How does a small helical protein hold on to a surface where leucines and exposed backbone lie among long, positively charged lysines and arginines? Nonpolar groups gain from being covered, while every polar group that loses its water needs a new partner. That is the problem posed by this site on MazF, a toxin of the MazE/MazF system from Pseudomonadota.

Here is the target: MPPMTSYRFGDIVLVPFPFSNLTESKQRPAVIVSPAAYQQARPDCILLAITSQIRAPLSYGEALIDDWKAAGLLKPSLFKPLIFTVEQSLIRRRLGALMQSDQETLGGIIRLIMQQGLSA

And here is our starting minibinder, 86 residues long: QRISFLEALTEALEDYGDEEKLTILNQLLIYLDKDDKAELAAMSISEAQRLAGKFLENLYDEGGSGLMSKEEAKAIVRNYQEIFAQ

Modelled complex:
Amino acid sequence: MPPMTSYRFGDIVLVPFPFSNLTESKQRPAVIVSPAAYQQARPDCILLAITSQIRAPLSYGEALIDDWKAAGLLKPSLFKPLIFTVEQSLIRRRLGALMQSDQETLGGIIRLIMQQGLSA
Amino acid sequence: QRISFLEALTEALEDYGDEEKLTILNQLLIYLDKDDKAELAAMSISEAQRLAGKFLENLYDEGGSGLMSKEEAKAIVRNYQEIFAQ
């Protein structure tokens, strides 16, 4: 049985946003993009932002979350290419996790925006 | 039509009986990370609606208007109930 929260790639969490102080300010859903090994070794998580403000056409690096309800989100939502870190202790709760096809979409966004310096 | 988050949530729940309203509101507040369950159990429906409206506004008012449609609020309630039933 899991003893404590062990966040993984694709977990949907509530975090303080927009990167303000540690007061009880606004919270937003975000998705964990760092692997579990990262969370086990470090005090923070790496996250990518989620928004429910869906406006066509989608901007560069944005994509719809097809199975948003199954992931535990309350509204249709999309990924934004805004990557940030938050200390694990500041995560309020886990809402759910992305279905596999949405994890693949997320991986595609990360590749799109971060691949420029990578080589075979 | 766009109205305040509180008004929209109140209208989304208007056809529910009082006990069902309070059950939905308490569950939604726990989902949105209300951490004082004793205070939650003591809340009136109007207090729970106000607080849930504030939490939803904090979560979903990304543009700062303070407004949402009645349809959005009804969908949120329905979507939460479907998630909870899973």

Every complex we discuss is a computed model, and every binding outcome is a prediction rather than a measurement. Each round mutates the best binder so far, which we call the reference, and only an improvement is carried forward.

We begin with glutamine in place of Asn79 and leucine in place of Ile83, both in the binder's fifth helix. Predicted binding is greatly reduced. In the reference, Asn79 rests against the target's Trp68 and Lys69 and hydrogen-bonds to its Lys69 and Leu74 backbone, while Ile83 covers target Lys69 and Gly72. The variant cannot be placed reliably, and either mutation could be responsible.

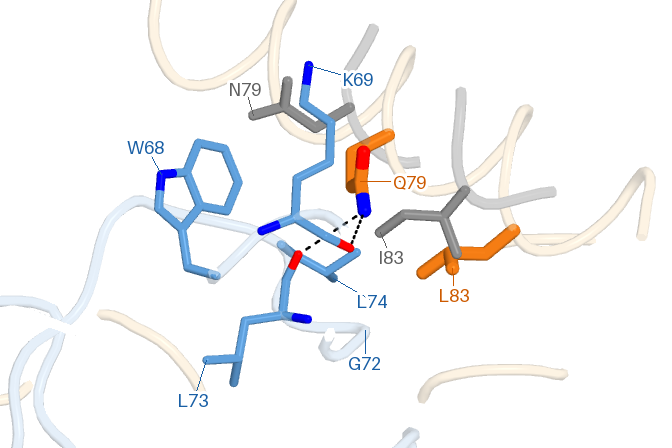
Glutamine in place of Asn79 and leucine in place of Ile83, with old side chains gray, new ones orange, and target residues, including Trp68, Lys69 and Leu74, blue. In every panel, a dashed line is a polar contact in that particular model; the text counts only contacts that most of the models share.

Round two puts alanine in place of Ile83, and predicted binding is reduced. No dependable complex emerges. A methyl group is probably too small to cover target Lys69 and Gly72 as isoleucine does.

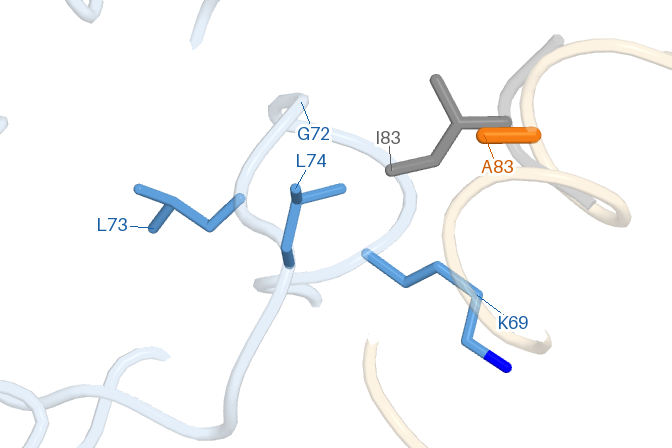
Alanine in place of Ile83, beside target Lys69 and Gly72.

Next comes alanine in place of Ile30, in the second helix. This reduces predicted binding and leaves the binder's placement uncertain. Ile30 only grazes target Arg93, so its contacts do not explain the loss.

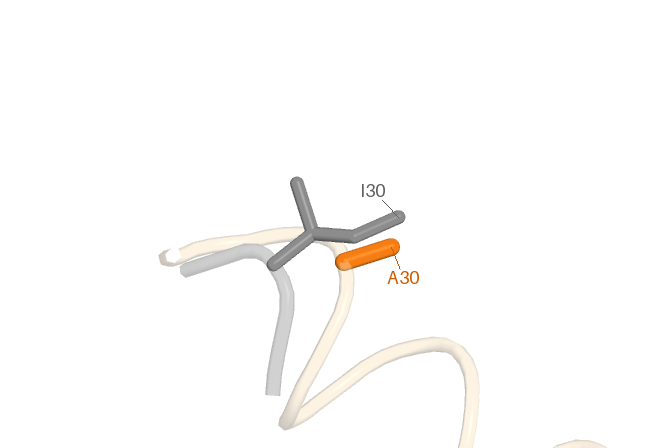
Alanine in place of Ile30, with no target residue near enough to draw.

With leucine in place of Asn79, predicted binding is sharply reduced, and the model finds no convincing arrangement. Leucine is close to asparagine in size, but its side chain cannot hydrogen-bond to the target's Lys69 or Leu74 backbone. That suggests the amide itself matters.

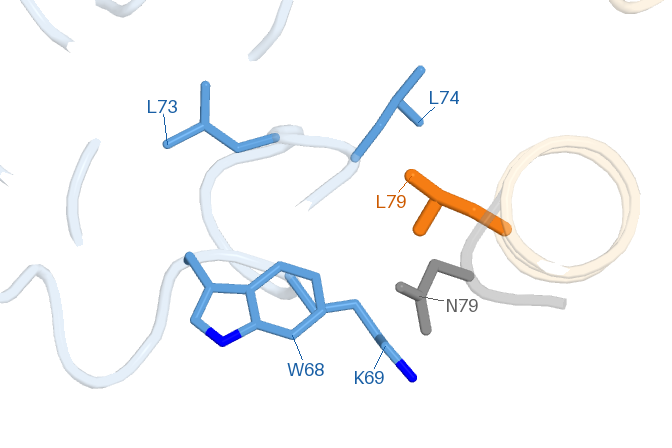
Leucine in place of Asn79, near target Trp68, Lys69 and Leu74.

Round five combines glutamine in place of Asp33, in a loop, with tryptophan in place of Asn79. Predicted binding is greatly reduced, with no trustworthy complex to inspect. Glutamine lacks the charge for Asp33's salt bridge to target Arg92, and tryptophan seems too bulky to reproduce asparagine's hydrogen bonds. We cannot separate the two costs.

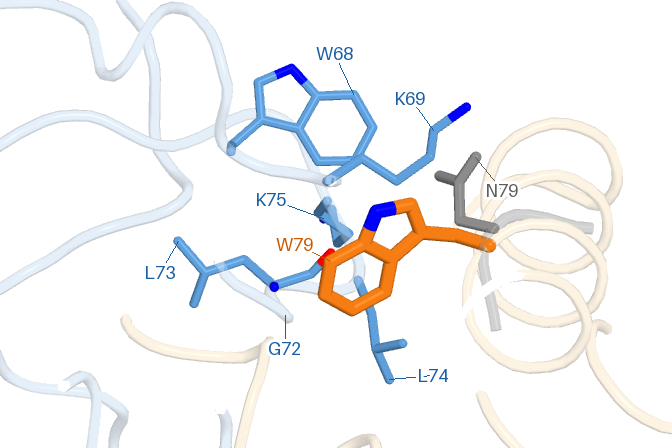
Tryptophan in place of Asn79, laid onto the reference pose, near target Trp68, Lys69 and Leu74.

Now take aspartate in place of Gly63, in a loop, and leucine in place of Tyr80, in the fifth helix. Predicted binding is greatly improved, and this becomes the reference. Position 63 still only brushes target Gln53, and position 80 still lies against target Leu74. The binder's Asn79 gains contact with that leucine, while its Ile83 leaves target Lys69. A compact aliphatic side chain may fit here better than a phenol ring, but neither mutation is tested alone.

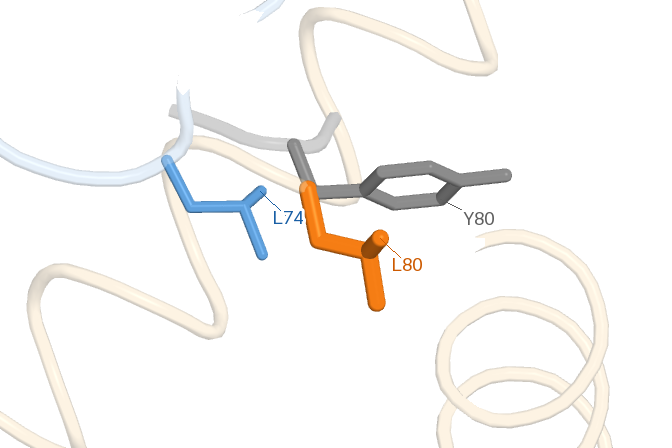
Leucine in place of Tyr80, beside target Leu74.

Round seven brings phenylalanine in place of Tyr31, in the second helix, and valine in place of Ile83. The result is a large reduction in predicted binding. Phenylalanine keeps the contacts with target Leu74 and Leu95 but has no hydroxyl to bond to the target's Gly72 backbone. Valine gives up isoleucine's contact with that same glycine. Both losses may contribute.

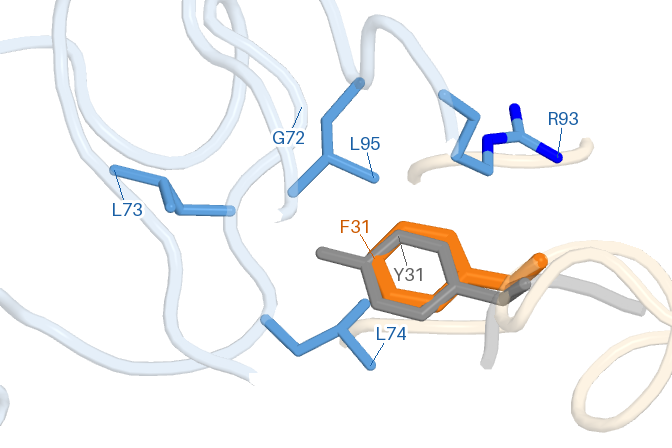
Phenylalanine in place of Tyr31, near target Gly72, Leu74 and Leu95.

Methionine in place of Lys54, in the fourth helix, together with threonine in place of Asp63, leaves predicted binding essentially unchanged. A salt bridge from Lys54 to target Glu24 disappears, and position 63 stays at the fringe of target Gln53. Unless the effects cancel, neither charge seems important. We keep the reference.

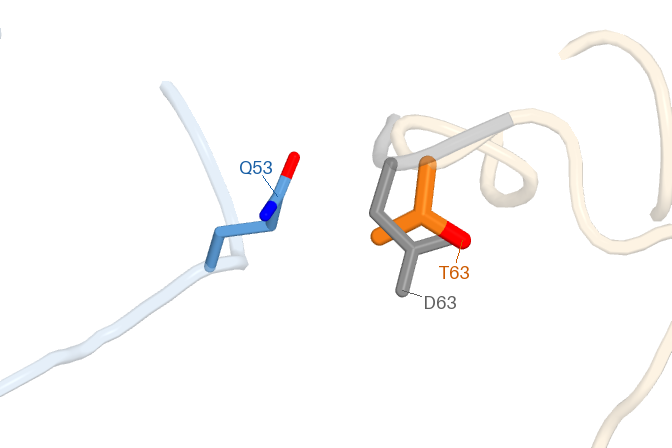
Threonine in place of Asp63, beside target Gln53.

Round nine pairs tryptophan in place of Asn79 with alanine in place of Glu82, one helical turn away. Predicted binding is heavily reduced, and the binder has no clear position. The pair removes both the asparagine's amide and the glutamate's salt bridge, so target Lys69 presumably loses two partners at once.

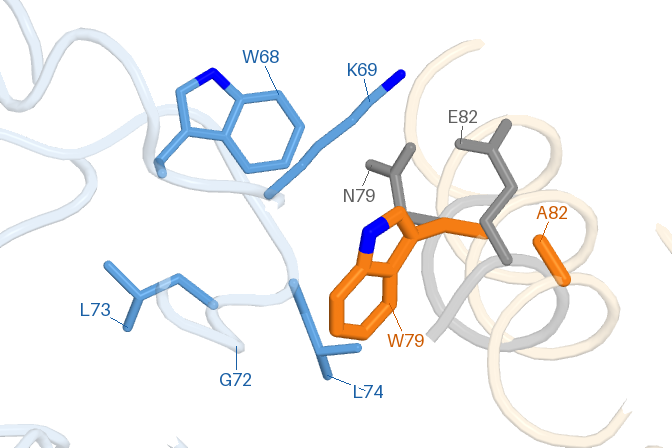
Tryptophan in place of Asn79 and alanine in place of Glu82, near target Trp68, Lys69 and Leu74.

What about glutamine in place of Tyr31? Predicted binding is about the same, so tyrosine stays. Glutamine gives up the ring's contacts with target Leu74 and Leu95 but preserves the hydrogen bond to the target's Gly72 backbone. That bond may matter more than the ring, although new contacts could be compensating: binder Leu59 meets target Leu14, and binder Tyr60 bonds to the target's Leu74 backbone.

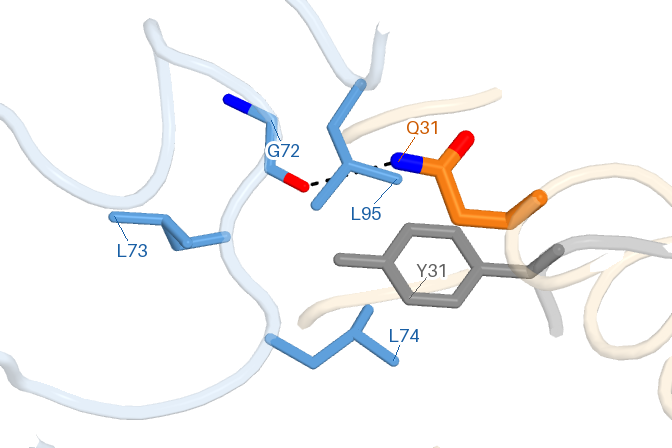
Glutamine in place of Tyr31, near target Gly72, Leu74 and Leu95.

Lysine in place of Leu80 greatly reduces predicted binding. Both side chains lie against target Leu74, so the contacts alone show no reason. The likely cost is drawing a charge out of water onto a nonpolar patch, on a surface that is already positive.

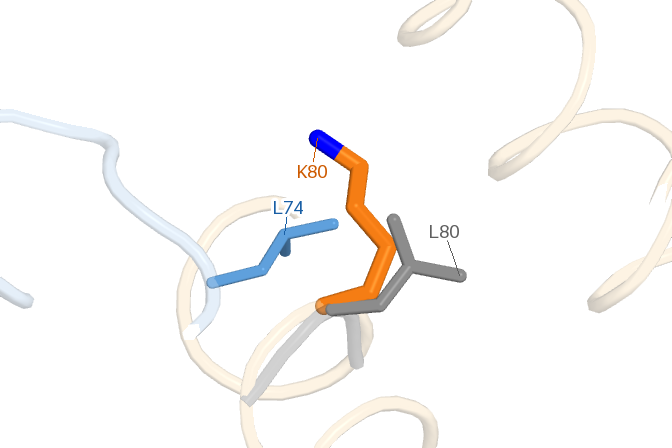
Lysine in place of Leu80, beside target Leu74.

Round twelve puts glutamate in place of Phe55, in the fourth helix. Predicted binding is improved, and we carry the mutation forward. Phenylalanine has no lasting target contact, and glutamate only skims target Gln27. Elsewhere, binder Asn58 gains a hydrogen bond to target Ser25, and binder Asp33 reaches target Arg93. The benefit may be indirect, from a small shift in seating or from added negative charge near a basic surface.

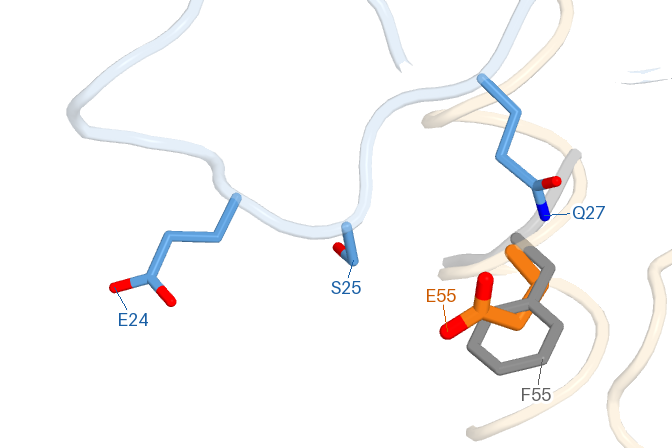
Glutamate in place of Phe55, near target Glu24, Ser25 and Gln27.

With phenylalanine in place of Asn79, predicted binding is greatly reduced. The model settles on no reliable complex. The ring adds bulk and cannot supply the hydrogen bonds to the target's Lys69 and Leu74 backbone, which plausibly accounts for the loss.

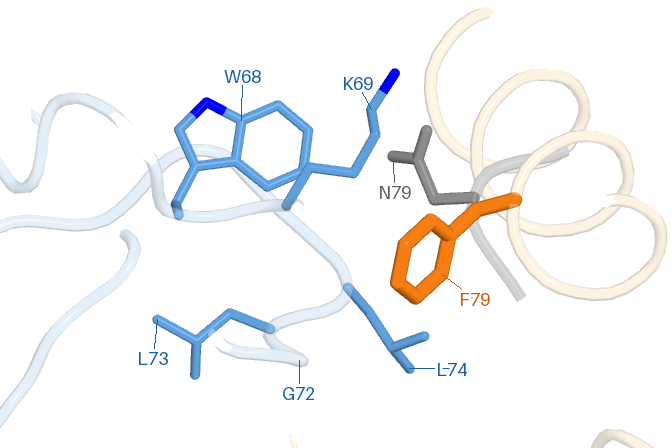
Phenylalanine in place of Asn79, near target Trp68, Lys69 and Leu74.

Round fourteen tries threonine in place of Leu59, in the fourth helix, and leucine in place of Ile83. Predicted binding improves, and both enter the reference. Where Leu59 leans on target Arg28 and Pro29, threonine contacts target Gln27 and hydrogen-bonds to it. Leu83 makes only glancing contact with target Gly72 and Leu74, and the binder's Asn58 and Tyr60 lose some interactions. The new hydrogen bond is a tempting explanation, but the gain belongs to the pair.

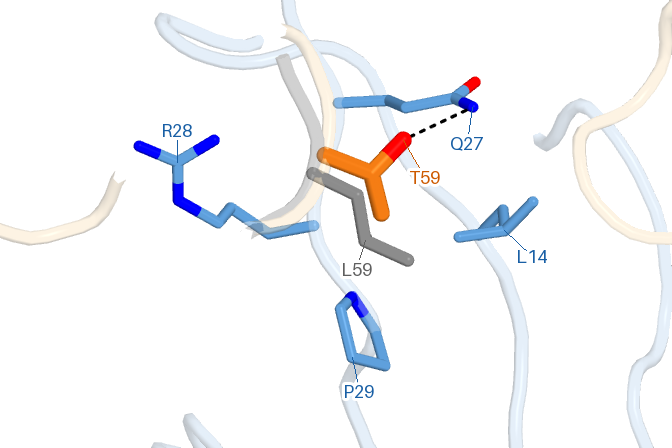
Threonine in place of Leu59, near target Gln27, Arg28 and Pro29.

Next we have alanine in place of Tyr60, in the fourth helix, and histidine in place of Leu80. Predicted binding is strongly reduced. Alanine loses tyrosine's contact with target Lys75 and scarcely reaches target Arg28. Histidine still meets target Leu74, but with a more polar surface. Either change could weaken the nonpolar packing here.

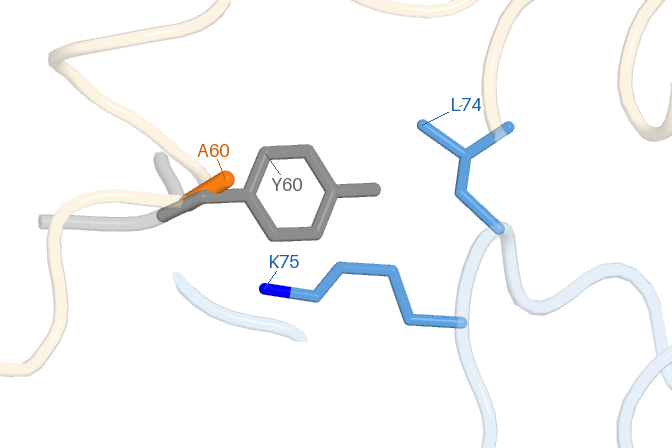
Alanine in place of Tyr60, near target Leu74 and Lys75.

Round sixteen introduces phenylalanine in place of Leu32, in the second helix, and aspartate in place of Asn58, in the fourth. Predicted binding is effectively unchanged, and neither is kept. Position 32 loses its backbone hydrogen bond to target Gln27. Aspartate retains position 58's backbone bonds to target Gln27 and Arg28 and adds a hydrogen bond to target Ser25, so gains and losses may balance.

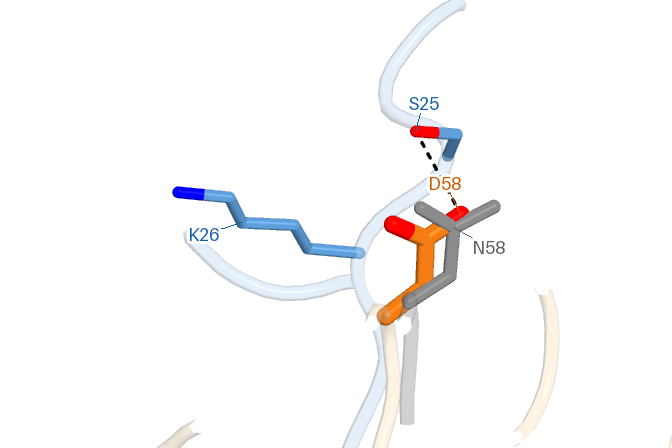
Aspartate in place of Asn58, beside target Ser25 and Lys26.

Aspartate in place of Tyr31, along with aspartate in place of Asn79, reduces predicted binding by a wide margin. Asp31 loses the bond to the target's Gly72 backbone and most contact with the nearby leucines. Asp79 forms a salt bridge to target Lys69, but binder Glu82 loses its own, and position 79 no longer bonds to the target's Leu74 backbone. Negative charge apparently cannot stand in for these combined interactions.

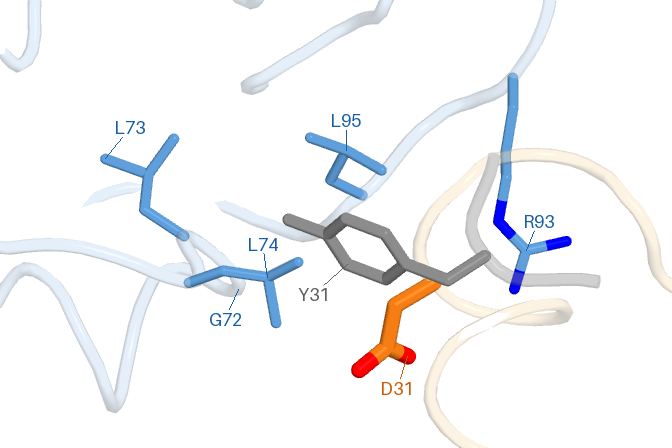
Aspartate in place of Tyr31, near target Gly72, Leu74, Arg93 and Leu95.

With glycine in place of Asp33, predicted binding holds roughly steady, and the reference stands. Aspartate lies against target Arg92 and Arg93, whereas glycine merely brushes target Leu14 and Arg93. This loop side chain seems to contribute little in the current design.

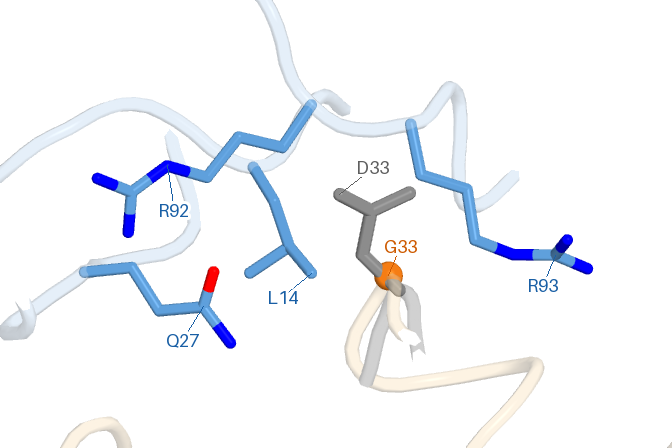
Glycine in place of Asp33, near target Leu14, Arg92 and Arg93.

Round nineteen puts lysine in place of Leu32 and histidine in place of Asp61, a loop residue. Predicted binding is greatly reduced. Lysine bonds to the backbone of target Gln27, and histidine loses aspartate's faint contact with target Arg28. Binder Asn58 shifts toward target Ser25 and Lys26, giving up its backbone bonds to target Gln27 and Arg28. That rearrangement, or the more positive overall charge, may explain the loss.

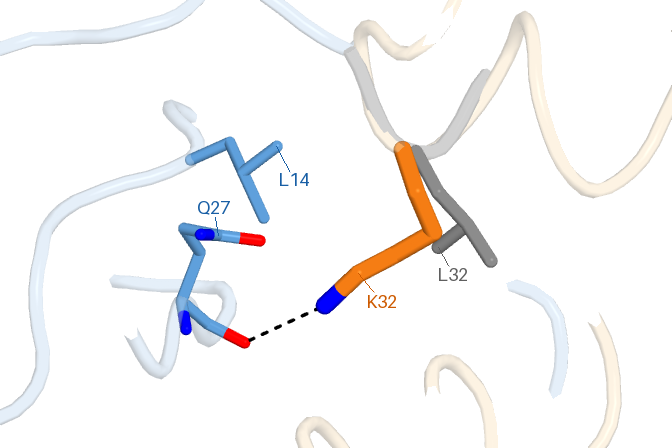
Lysine in place of Leu32, beside target Leu14 and Gln27.

The best design overall is therefore the reference from round fourteen: QRISFLEALTEALEDYGDEEKLTILNQLLIYLDKDDKAELAAMSISEAQRLAGKELENTYDEDGSGLMSKEEAKAIVRNLQELFAQ

It differs from the start by Glu55, Thr59, Asp63, Leu80 and Leu83. Its predicted binding is greatly improved over the starting design, and its interface is modelled with confidence.

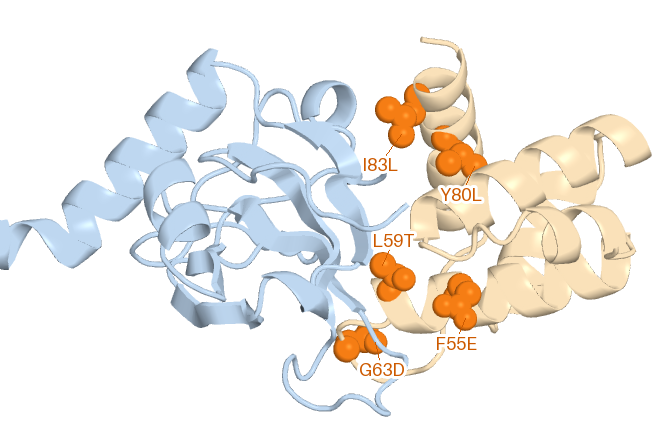
The whole final complex, with the target pale blue, the binder pale orange, and side chains that differ from the start as orange spheres.

So what does this target want? The predictions favor asparagine at binder position 79, bonding to the target's Lys69 and Leu74 backbone; every variant that replaces it fares far worse. Around it they favor leucine at 80, leucine or isoleucine at 83, and a hydrogen-bond donor at 31, tyrosine or glutamine, that reaches the target's Gly72 backbone. Along the target's Gln27 and Arg28, the favored design makes backbone bonds from position 58 and has a small polar threonine at 59, though that residue is tested only in a pair.

The same design keeps Tyr60 and Ile76 against target Lys75, Glu62 bonded to target Thr51 and Ser52, and salt bridges from Glu72 and Glu82 to target Lys75 and Lys69, none of them probed alone. Glutamate is preferred to phenylalanine at binder position 55, while 33, 54 and 63 look tolerant. The predictions argue against bulky or nonpolar replacements at 79, lysine at 80, alanine at 30 or 83, and, more tentatively, any added charge that comes at the price of a backbone hydrogen bond.